The target was a bacterial PIN domain-containing protein.

Target sequence: MKLLLDTCALIWSLEDNPCLLPETRRQISDQLNSVFISAISVWEIEIKRKKGQLKVPENLLEAISLTQFKFLSVTEHHALKAANLPDYHKDPFDRLLIAQAILEKMVIVTSDSRFGQYGVPVLNAK

Starting nanobody, numbered sequentially along the chain: QVQLVESGGGLVQAGGSLRLSCAASGSTLVLDRMGWYRQAPGKQRELVATITILGTAEYADSVKGRFTISRDNAKNTVYLQMNSLKPEDTAVYYCRHRVYLGGEPRDYWGQGTQVTVSS

Here is the predicted structure of the unmutated complex.
Amino acid sequence: MKLLLDTCALIWSLEDNPCLLPETRRQISDQLNSVFISAISVWEIEIKRKKGQLKVPENLLEAISLTQFKFLSVTEHHALKAANLPDYHKDPFDRLLIAQAILEKMVIVTSDSRFGQYGVPVLNAK
Amino acid sequence: QVQLVESGGGLVQAGGSLRLSCAASGSTLVLDRMGWYRQAPGKQRELVATITILGTAEYADSVKGRFTISRDNAKNTVYLQMNSLKPEDTAVYYCRHRVYLGGEPRDYWGQGTQVTVSS
């Protein structure tokens, strides 16, 4: 499977957080799966960390670079798709992530029930 | 293939210190906790300490406050600093790395390094 992690699923997987469902953690860590981290998640994490809205270790990006996870760039096609999504979800970060999953044919790993309203395959994070 | 090489064991007097190293090669880091286990003669292998890729550590009650696990991600190496050693710490120390392949867990173990604490 091609999995696209949302920000929370990424953080929970790296810190071995028990909020992450055991089966979902097994799928994320399975070496037969391709796991992707959007550049949007990197941006969201850093903005929220600097504002004090997200408590994450400073070594997060170093840790990601040492995993088998793959970074996923944002393209103009992703941006156009996100702008034209129905208004089930208004957060720009989440809209871009959804657009990427649709266009790249990935399964989103998330705990946010609104992602499923777009018809994208979802693997529940919690 | 993952290969794990332990080093740093030896003979030490009670109250002394040792630092164990576990160098991993042959794979990228995965999400599972890397960890140290030990097996004393006639006993079951037991967990000593684990550490996540972000550096979050967990310890067995018997070693809390005396042992410190750490990691150097650039070298893909995990360390166990053992202070205030006791004769009951005498064991073969193993490091373990777990991966999942097609839903199946695969445990990789090092060859072990002997730690002997004399009274």
């Amino acid at each position: 499977m091609k999995l696209l992690l949302d920000t929370c699923a990424l953080i929970w997987s790296l810190e071995d957080n028990p909020c992450l469902l055991p089966e979902t953690r097994r799928q994320i860590s399975d070496q037969l799966n391709s796991v992707f981290i959007s550049a949007i998640s990197v941006w969201e994490i850093e903005i929220k960390r600097k504002k004090g809205q997200l408590k994450v270790p400073e070594n997060l990006l170093e840790a990601i670079s040492l995993t088998q996870f793959k970074f996923l760039s944002v393209t103009e096609h992703h941006a156009l798709k996100a702008a034209n999504l129905p208004d089930y979800h208004k957060d720009p970060f989440d809209r871009l992530l959804i657009a990427q999953a649709i266009l790249e044919k990935m399964v989103i790993v998330t705990s946010d029930s609104r992602f499923g309203q777009y018809g994208v395959p979802v693997l529940n994070a919690k | 293939q993952v290969q794990l090489v332990e080093s740093g064991g030896g003979l030490v007097q009670a109250g002394g210190s040792l630092r164990l190293s576990c160098a991993a090669s042959g794979s990228t880091l995965v999400l599972d906790r890397m960890g140290w286990y030990r097996q004393a003669p006639g006993k079951q292998r037991e967990l000593v300490a684990t550490i996540t890729i972000l550096g979050t550590a967990e310890y067995a009650d018997s070693v809390k406050g005396r042992f410190t696990i750490s990691r150097d991600n650039a070298k893909n190496t995990v360390y166990l600093q053992m202070n205030s050693l006791k004769p009951e710490d005498t064991a073969v120390y193993y490091c373990r790395h777990r991966v999942y392949l097609g839903g199946e867990p695969r445990d990789y173990w090092g060859q072990g390094t002997q730690v002997t604490v004399s009274s």

All structures and binding outcomes described here came from prediction, and none was measured.

## Design 1: L101R

The swap L101R, in CDR3 of the binder, was predicted to be tolerated. Leucine had rested against target L32, whereas arginine found no lasting partner, and binder L31 and Y100 also lost contact with target S29. The L32 contact therefore appeared dispensable. The starting sequence remained the working design.

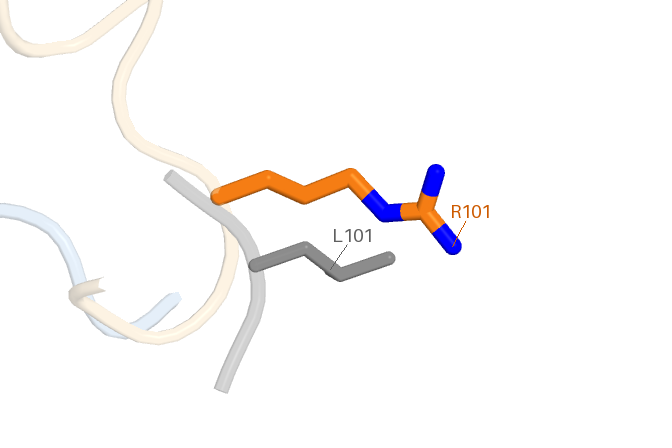
The L101R swap, with the old binder laid onto the new pose and no target residue near enough to draw; close-ups show old side chains in gray, new ones in orange and target residues in blue. In every panel, a dashed line is a polar contact in that particular model; a bond that most other predictions lack is treated as absent in the text.

## Design 2: L31F

With L31F in CDR1, predicted affinity was higher. Leucine had touched target S13, L14, I28, S29 and F69, with a backbone hydrogen bond to R25. Phenylalanine gave up L14, F69 and that bond, but reached L20 and lay against R25, suggesting that a broad nonpolar ring suited this site. Elsewhere, binder N76 met target L66, and the backbone at G102 and G103 formed hydrogen bonds with target S29. This became the working design.

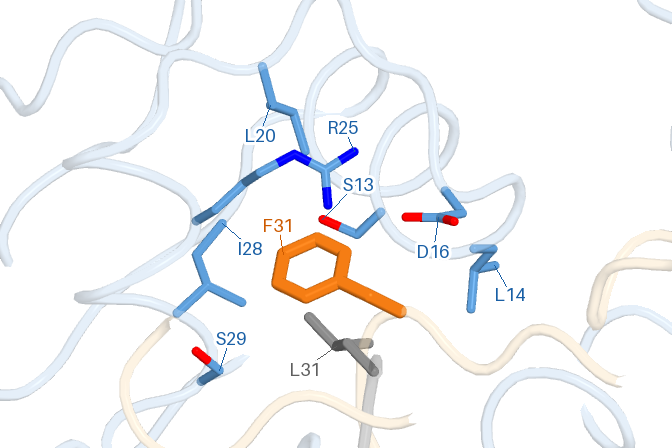
The L31F swap among target S13, L14, L20, R25, I28 and S29.

## Design 3: I53Y

The CDR2 swap I53Y underperformed the working design in silico. Isoleucine had sat against target L14, A63 and L66. Tyrosine exchanged L66 for T67 and hydrogen-bonded to the A63 backbone, but the binder shifted. Its framework residues N73 and N76 left target L66, and G102 lost its bond to the S29 backbone. The ring was probably too bulky to fit without disturbing other contacts, and I53 was kept.

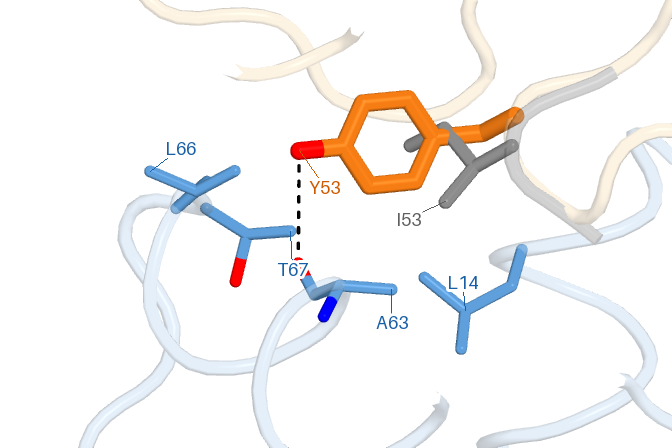
The I53Y swap beside target L14, A63, L66 and T67.

## Design 4: F31Y

Adding a hydroxyl to the CDR1 ring through F31Y lowered predicted affinity. Tyrosine retained target I28 and S29 and picked up F69, but lost the contacts that phenylalanine had made with S13, L20 and R25. Burying a hydroxyl is costly unless it finds a hydrogen-bond partner, which may explain why the ring settled differently. F31 stayed.

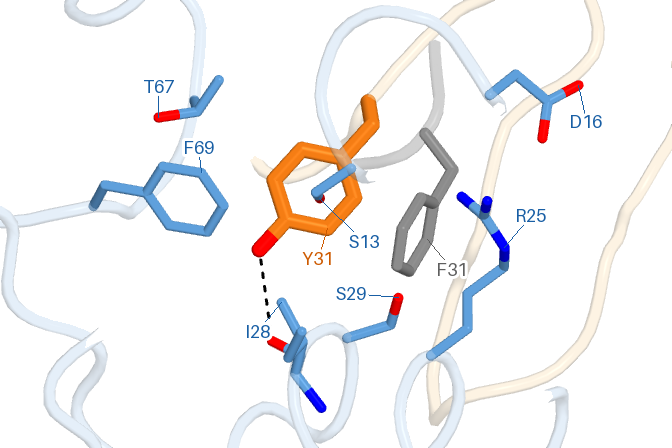
The F31Y swap near target S13, R25, I28, S29 and F69.

## Design 5: I53L

The swap I53L was predicted to be advantageous. Leucine kept isoleucine's contacts with target L14 and L66, let go of A63, and gained a hydrogen bond between its own backbone and that of L14. The two residues are equal in size, but leucine branches farther from the main chain, which plausibly let CDR2 approach the target helix more closely. L53 joined F31 in the working design.

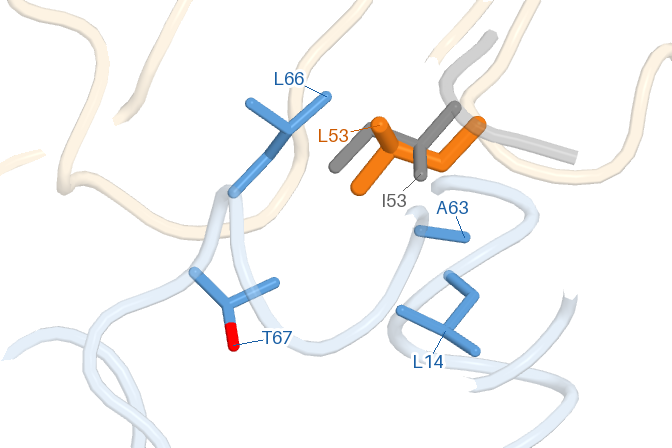
The I53L swap with target L14, A63, L66 and T67.

## Design 6: G102A

In CDR3, G102A left predicted affinity essentially unchanged. Alanine preserved the hydrogen bond to the backbone of target S29, although glycine's other bonding to that residue lapsed, and binder L29 came into contact with target Q68. There seemed to be room for a methyl group but no benefit from it, so glycine was retained.

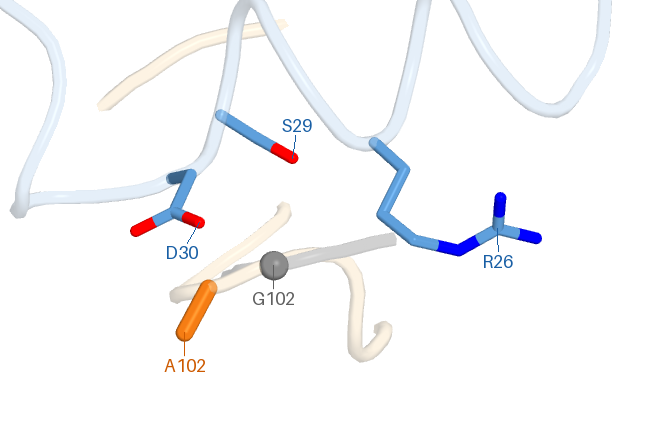
The G102A swap next to target R26, S29 and D30.

## Design 7: L53R

The swap L53R was predicted to be severely damaging. Leucine had bridged target L14 and L66 while bonding to the L14 backbone. With arginine, the binder could not be placed reliably, so its new contacts could not be read. A long, charged side chain was presumably ill suited to a site between two leucines. The working design kept L53.

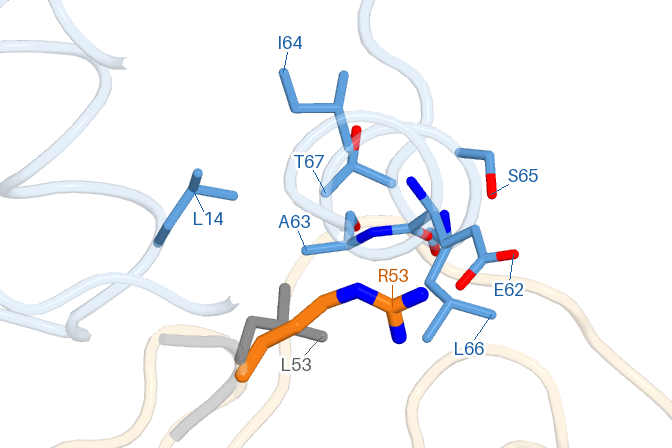
The L53R variant laid onto the earlier design's pose, near target L14, E62, A63 and L66.

## Design 8: L54V

Shortening the neighbouring CDR2 residue with L54V gave lower predicted affinity. Leucine had touched target I11, L14, E15 and P57; valine held the last three but fell short of I11. A new contact between binder L29 and target Q68 did not make up the difference. Reaching I11 appeared to be part of this position's contribution, and the swap was dropped.

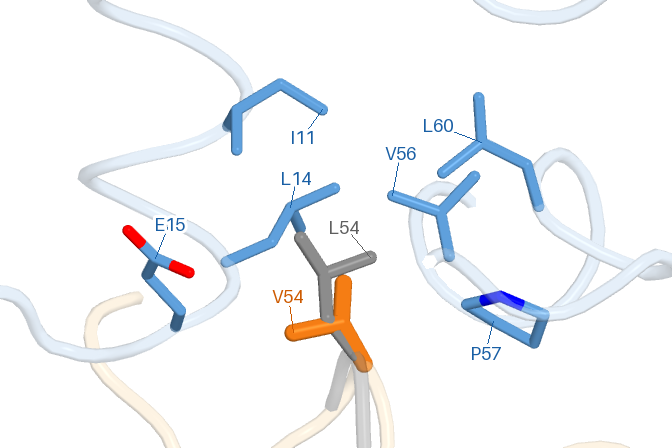
The L54V swap facing target I11, L14, E15 and P57.

## Design 9: L54E

The L54E design underperformed in silico by a wide margin. Leucine's fit against target I11, L14, E15 and P57 gave way to a complex with no dependable arrangement. Glutamate would have brought a negative charge into a largely nonpolar pocket bordered by the like-charged E15, a probable source of the penalty. L54 was retained.

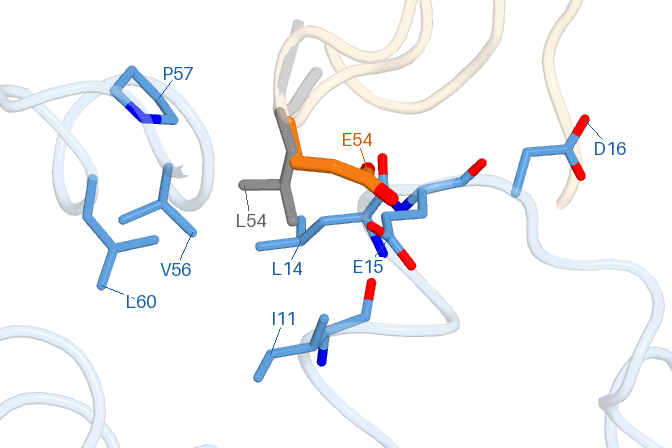
The L54E variant laid onto the earlier design's pose, near target I11, L14, E15 and P57.

## Design 10: G102S

The swap G102S was predicted to be neutral. Serine reproduced glycine's backbone hydrogen bonding to target S29, and its hydroxyl added no contact. Together with the alanine result, this suggested that position 102 worked through its main chain and could accept a small side chain. The working design was unchanged.

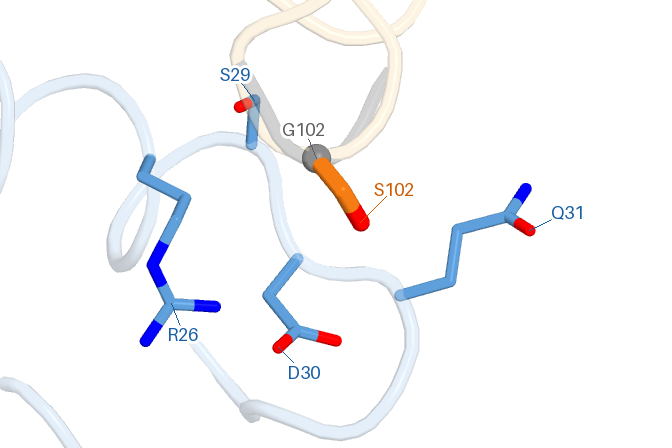
The G102S swap beside target R26, S29, D30 and Q31.

## Design 11: F31E

Predicted affinity was far lower with F31E. In the working design, the ring lay against target S13, D16, L20, R25, I28 and S29. Glutamate kept none of these contacts and placed its negative charge near that of D16, while binder L101 lost touch with target Q31. Lost nonpolar burial and charge repulsion probably both contributed. Phenylalanine stayed in place.

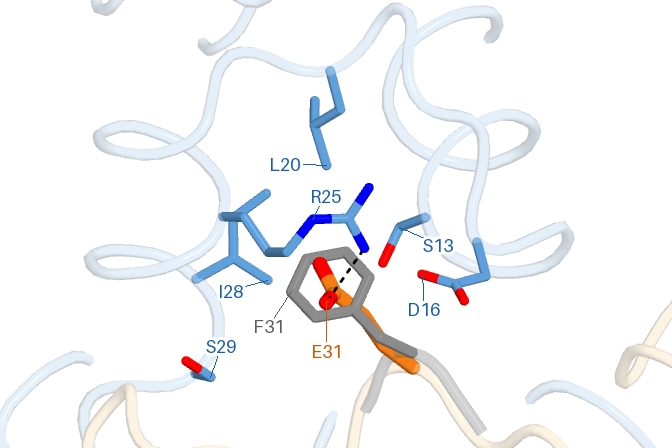
The F31E swap among target S13, D16, L20, R25, I28 and S29.

## Design 12: Y100F

Removing a hydroxyl from CDR3 through Y100F was predicted to be tolerated. Tyrosine had only grazed target D16, R25 and S29, and phenylalanine remained just as loosely associated with R25 and S29. The hydroxyl thus seemed to contribute little, and the swap was not adopted.

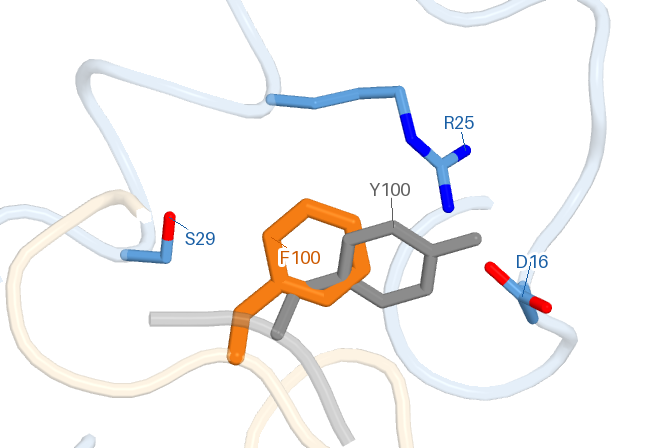
The Y100F swap near target D16, R25 and S29.

## Design 13: L29M and Y100R

Together, L29M in CDR1 and Y100R in CDR3 underperformed the working design in silico. Methionine lost leucine's faint contact with target L66 and T67. Arginine engaged target D16 and R25 more fully than tyrosine had, forming a salt bridge with D16 but also approaching the positive charge of R25.

The binder shifted as well. Its V30 moved from target F69 to L66, T56 hydrogen-bonded to target E15, and G103 bonded to the S29 backbone, but F31 parted from target S13 and D16. Repulsion and the loosened ring may have outweighed the gains, though neither swap could be blamed individually. Both were discarded.

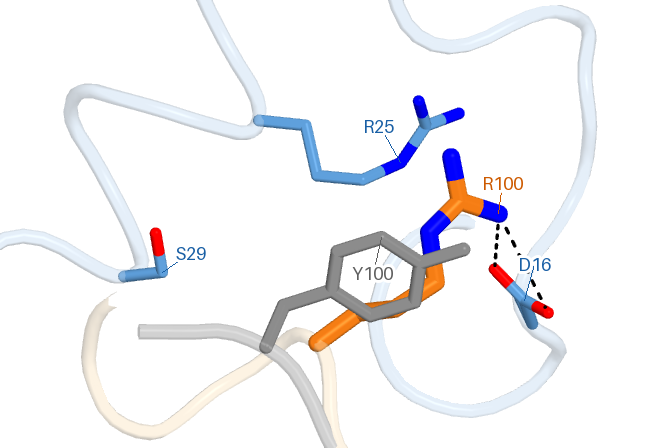
The Y100R swap with target D16, R25 and S29.

## Design 14: L29G and Y100W

Together, L29G and Y100W outperformed the working design in silico by a wide margin. Glycine, like leucine, only skimmed target L66 and T67, now with Q68 as well. Tryptophan settled against target R25 and S29, which tyrosine had merely brushed. Binder L53 gained target A63 and G103 bonded to the S29 backbone, while F31 released S29.

The larger ring may have offered a better surface for the arginine side chain, and glycine may have freed CDR1 to adjust. Neither swap was tested alone, so the gain belonged to the pair, and both entered the working design.

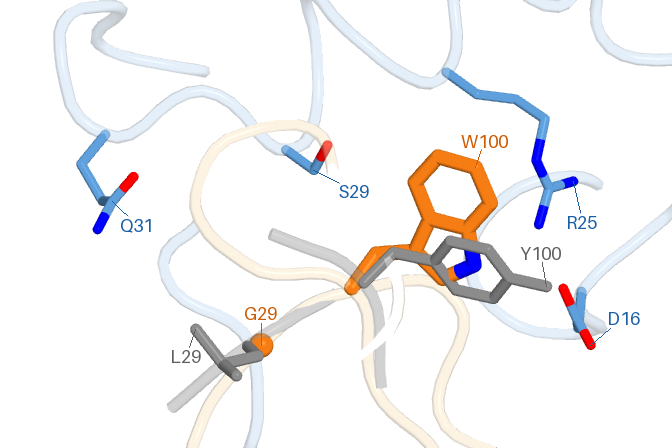
The Y100W and L29G swaps, with target D16, R25, S29 and Q31.

## Design 15: L54M

The swap L54M was predicted to be strongly damaging. Leucine now nestled among target I11, L14, E15, V56 and P57, whereas the methionine variant yielded no trustworthy binding position. Since methionine is also nonpolar, the pocket may have required leucine's branched shape, but the contacts did not explain so large an effect. L54 remained.

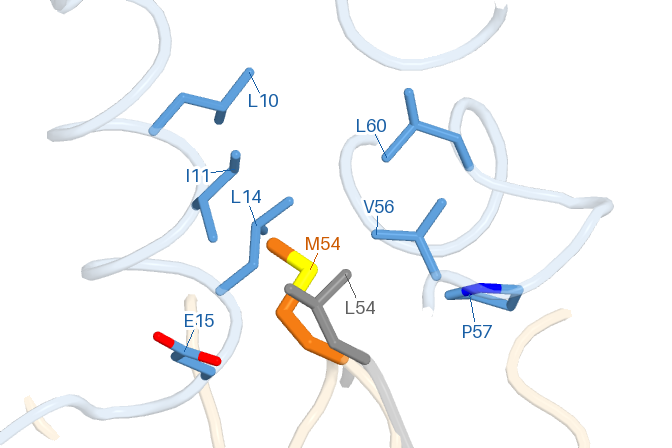
The L54M variant laid onto the earlier design's pose, near target I11, L14, E15, V56 and P57.

## Design 16: F31E and T52N

Combining F31E with the CDR2 swap T52N gave much lower predicted affinity. Glutamate made no stable contact in place of the ring's hold on target S13, D16, L20, R25 and I28. Asparagine kept threonine's contact with target E15 and added a hydrogen bond to its backbone. F31E alone had already been strongly unfavorable, making it the likelier cause, while the effect of T52N stayed unresolved. Neither was carried forward.

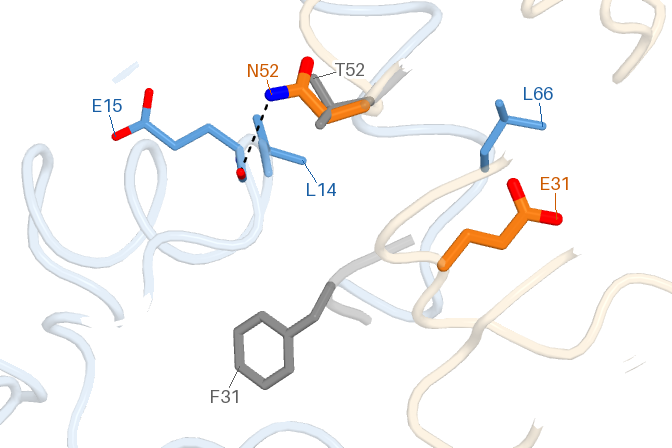
The F31E and T52N swaps, with the old binder laid onto the new pose and target L14, E15 and L66 drawn.

## Design 17: T52V and L54I

The CDR2 pair T52V and L54I was predicted to be damaging. Valine touched target E15 as threonine had. Isoleucine kept target L14, E15 and P57 but lost I11 and V56, while binder G29 gained a hydrogen bond to the backbone of target L66. The loss of I11 echoed L54V and suggested that branching next to the backbone filled this pocket poorly, although T52V could have contributed. The working design stood.

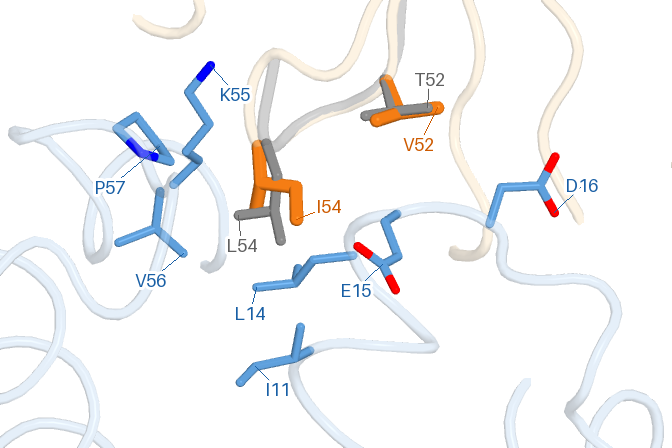
The L54I and T52V swaps near target I11, L14, E15, V56 and P57.

## Design 18: V30S and L54R

With V30S in CDR1 and L54R in CDR2, predicted affinity was far lower. Valine had lain against target I28, S29 and F69, and leucine had filled the pocket between I11 and P57. The variant produced no credible bound arrangement. Both swaps put polar groups where nonpolar contacts had been, so either or both could have been responsible, and neither was kept.

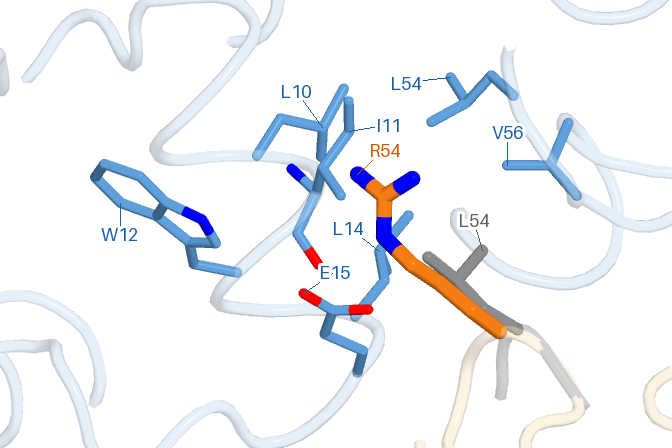
The L54R variant laid onto the earlier design's pose, near target I11, L14, E15 and V56.

## What the predictions favored

The best overall was design 14, carrying L29G, L31F, I53L and Y100W. It far outperformed the starting nanobody in silico, and its interface was modelled with confidence.

Final sequence: QVQLVESGGGLVQAGGSLRLSCAASGSTGVFDRMGWYRQAPGKQRELVATITLLGTAEYADSVKGRFTISRDNAKNTVYLQMNSLKPEDTAVYYCRHRVWLGGEPRDYWGQGTQVTVSS

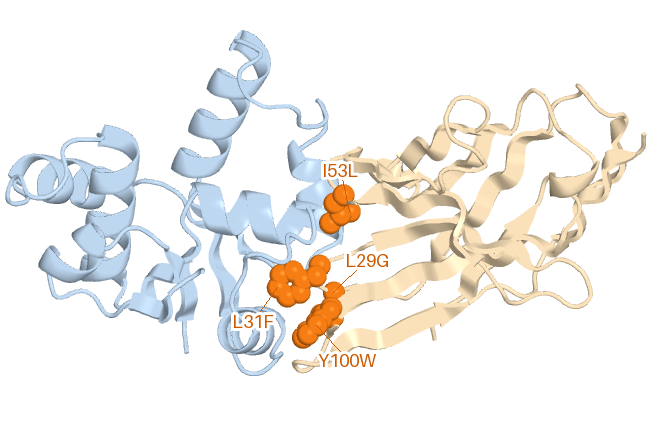
The final complex, with the target in pale blue, the binder in pale orange and the side chains that differ from the start as orange spheres.

The predictions favored closely fitted nonpolar side chains at binder positions 31, 53 and 54. Position 31 did best with phenylalanine against target S13, D16, L20, R25 and I28. Position 53 preferred leucine, spanning target L14, A63 and L66 and bonding to the L14 backbone. Position 54 needed leucine to reach target I11 alongside L14, E15, V56 and P57. Tryptophan at 100, against target R25 and S29, was favored in combination with glycine at 29.

Around this core, the backbone at 102 and 103 bonded to target S29, with small residues accepted at 102 and arginine at 101. Binder V30 covered target I28 and F69, R33 formed a salt bridge with target D16, and N73 and N76 rested on target L66, although none of these binder residues was varied alone.

The predictions argued against tyrosine at 31 or 53, against even conservative replacements at 54, and strongly against the charged residues tried at any of the three. An added hydrogen bond or salt bridge was not favored when it came with the loss of well-fitted nonpolar contacts.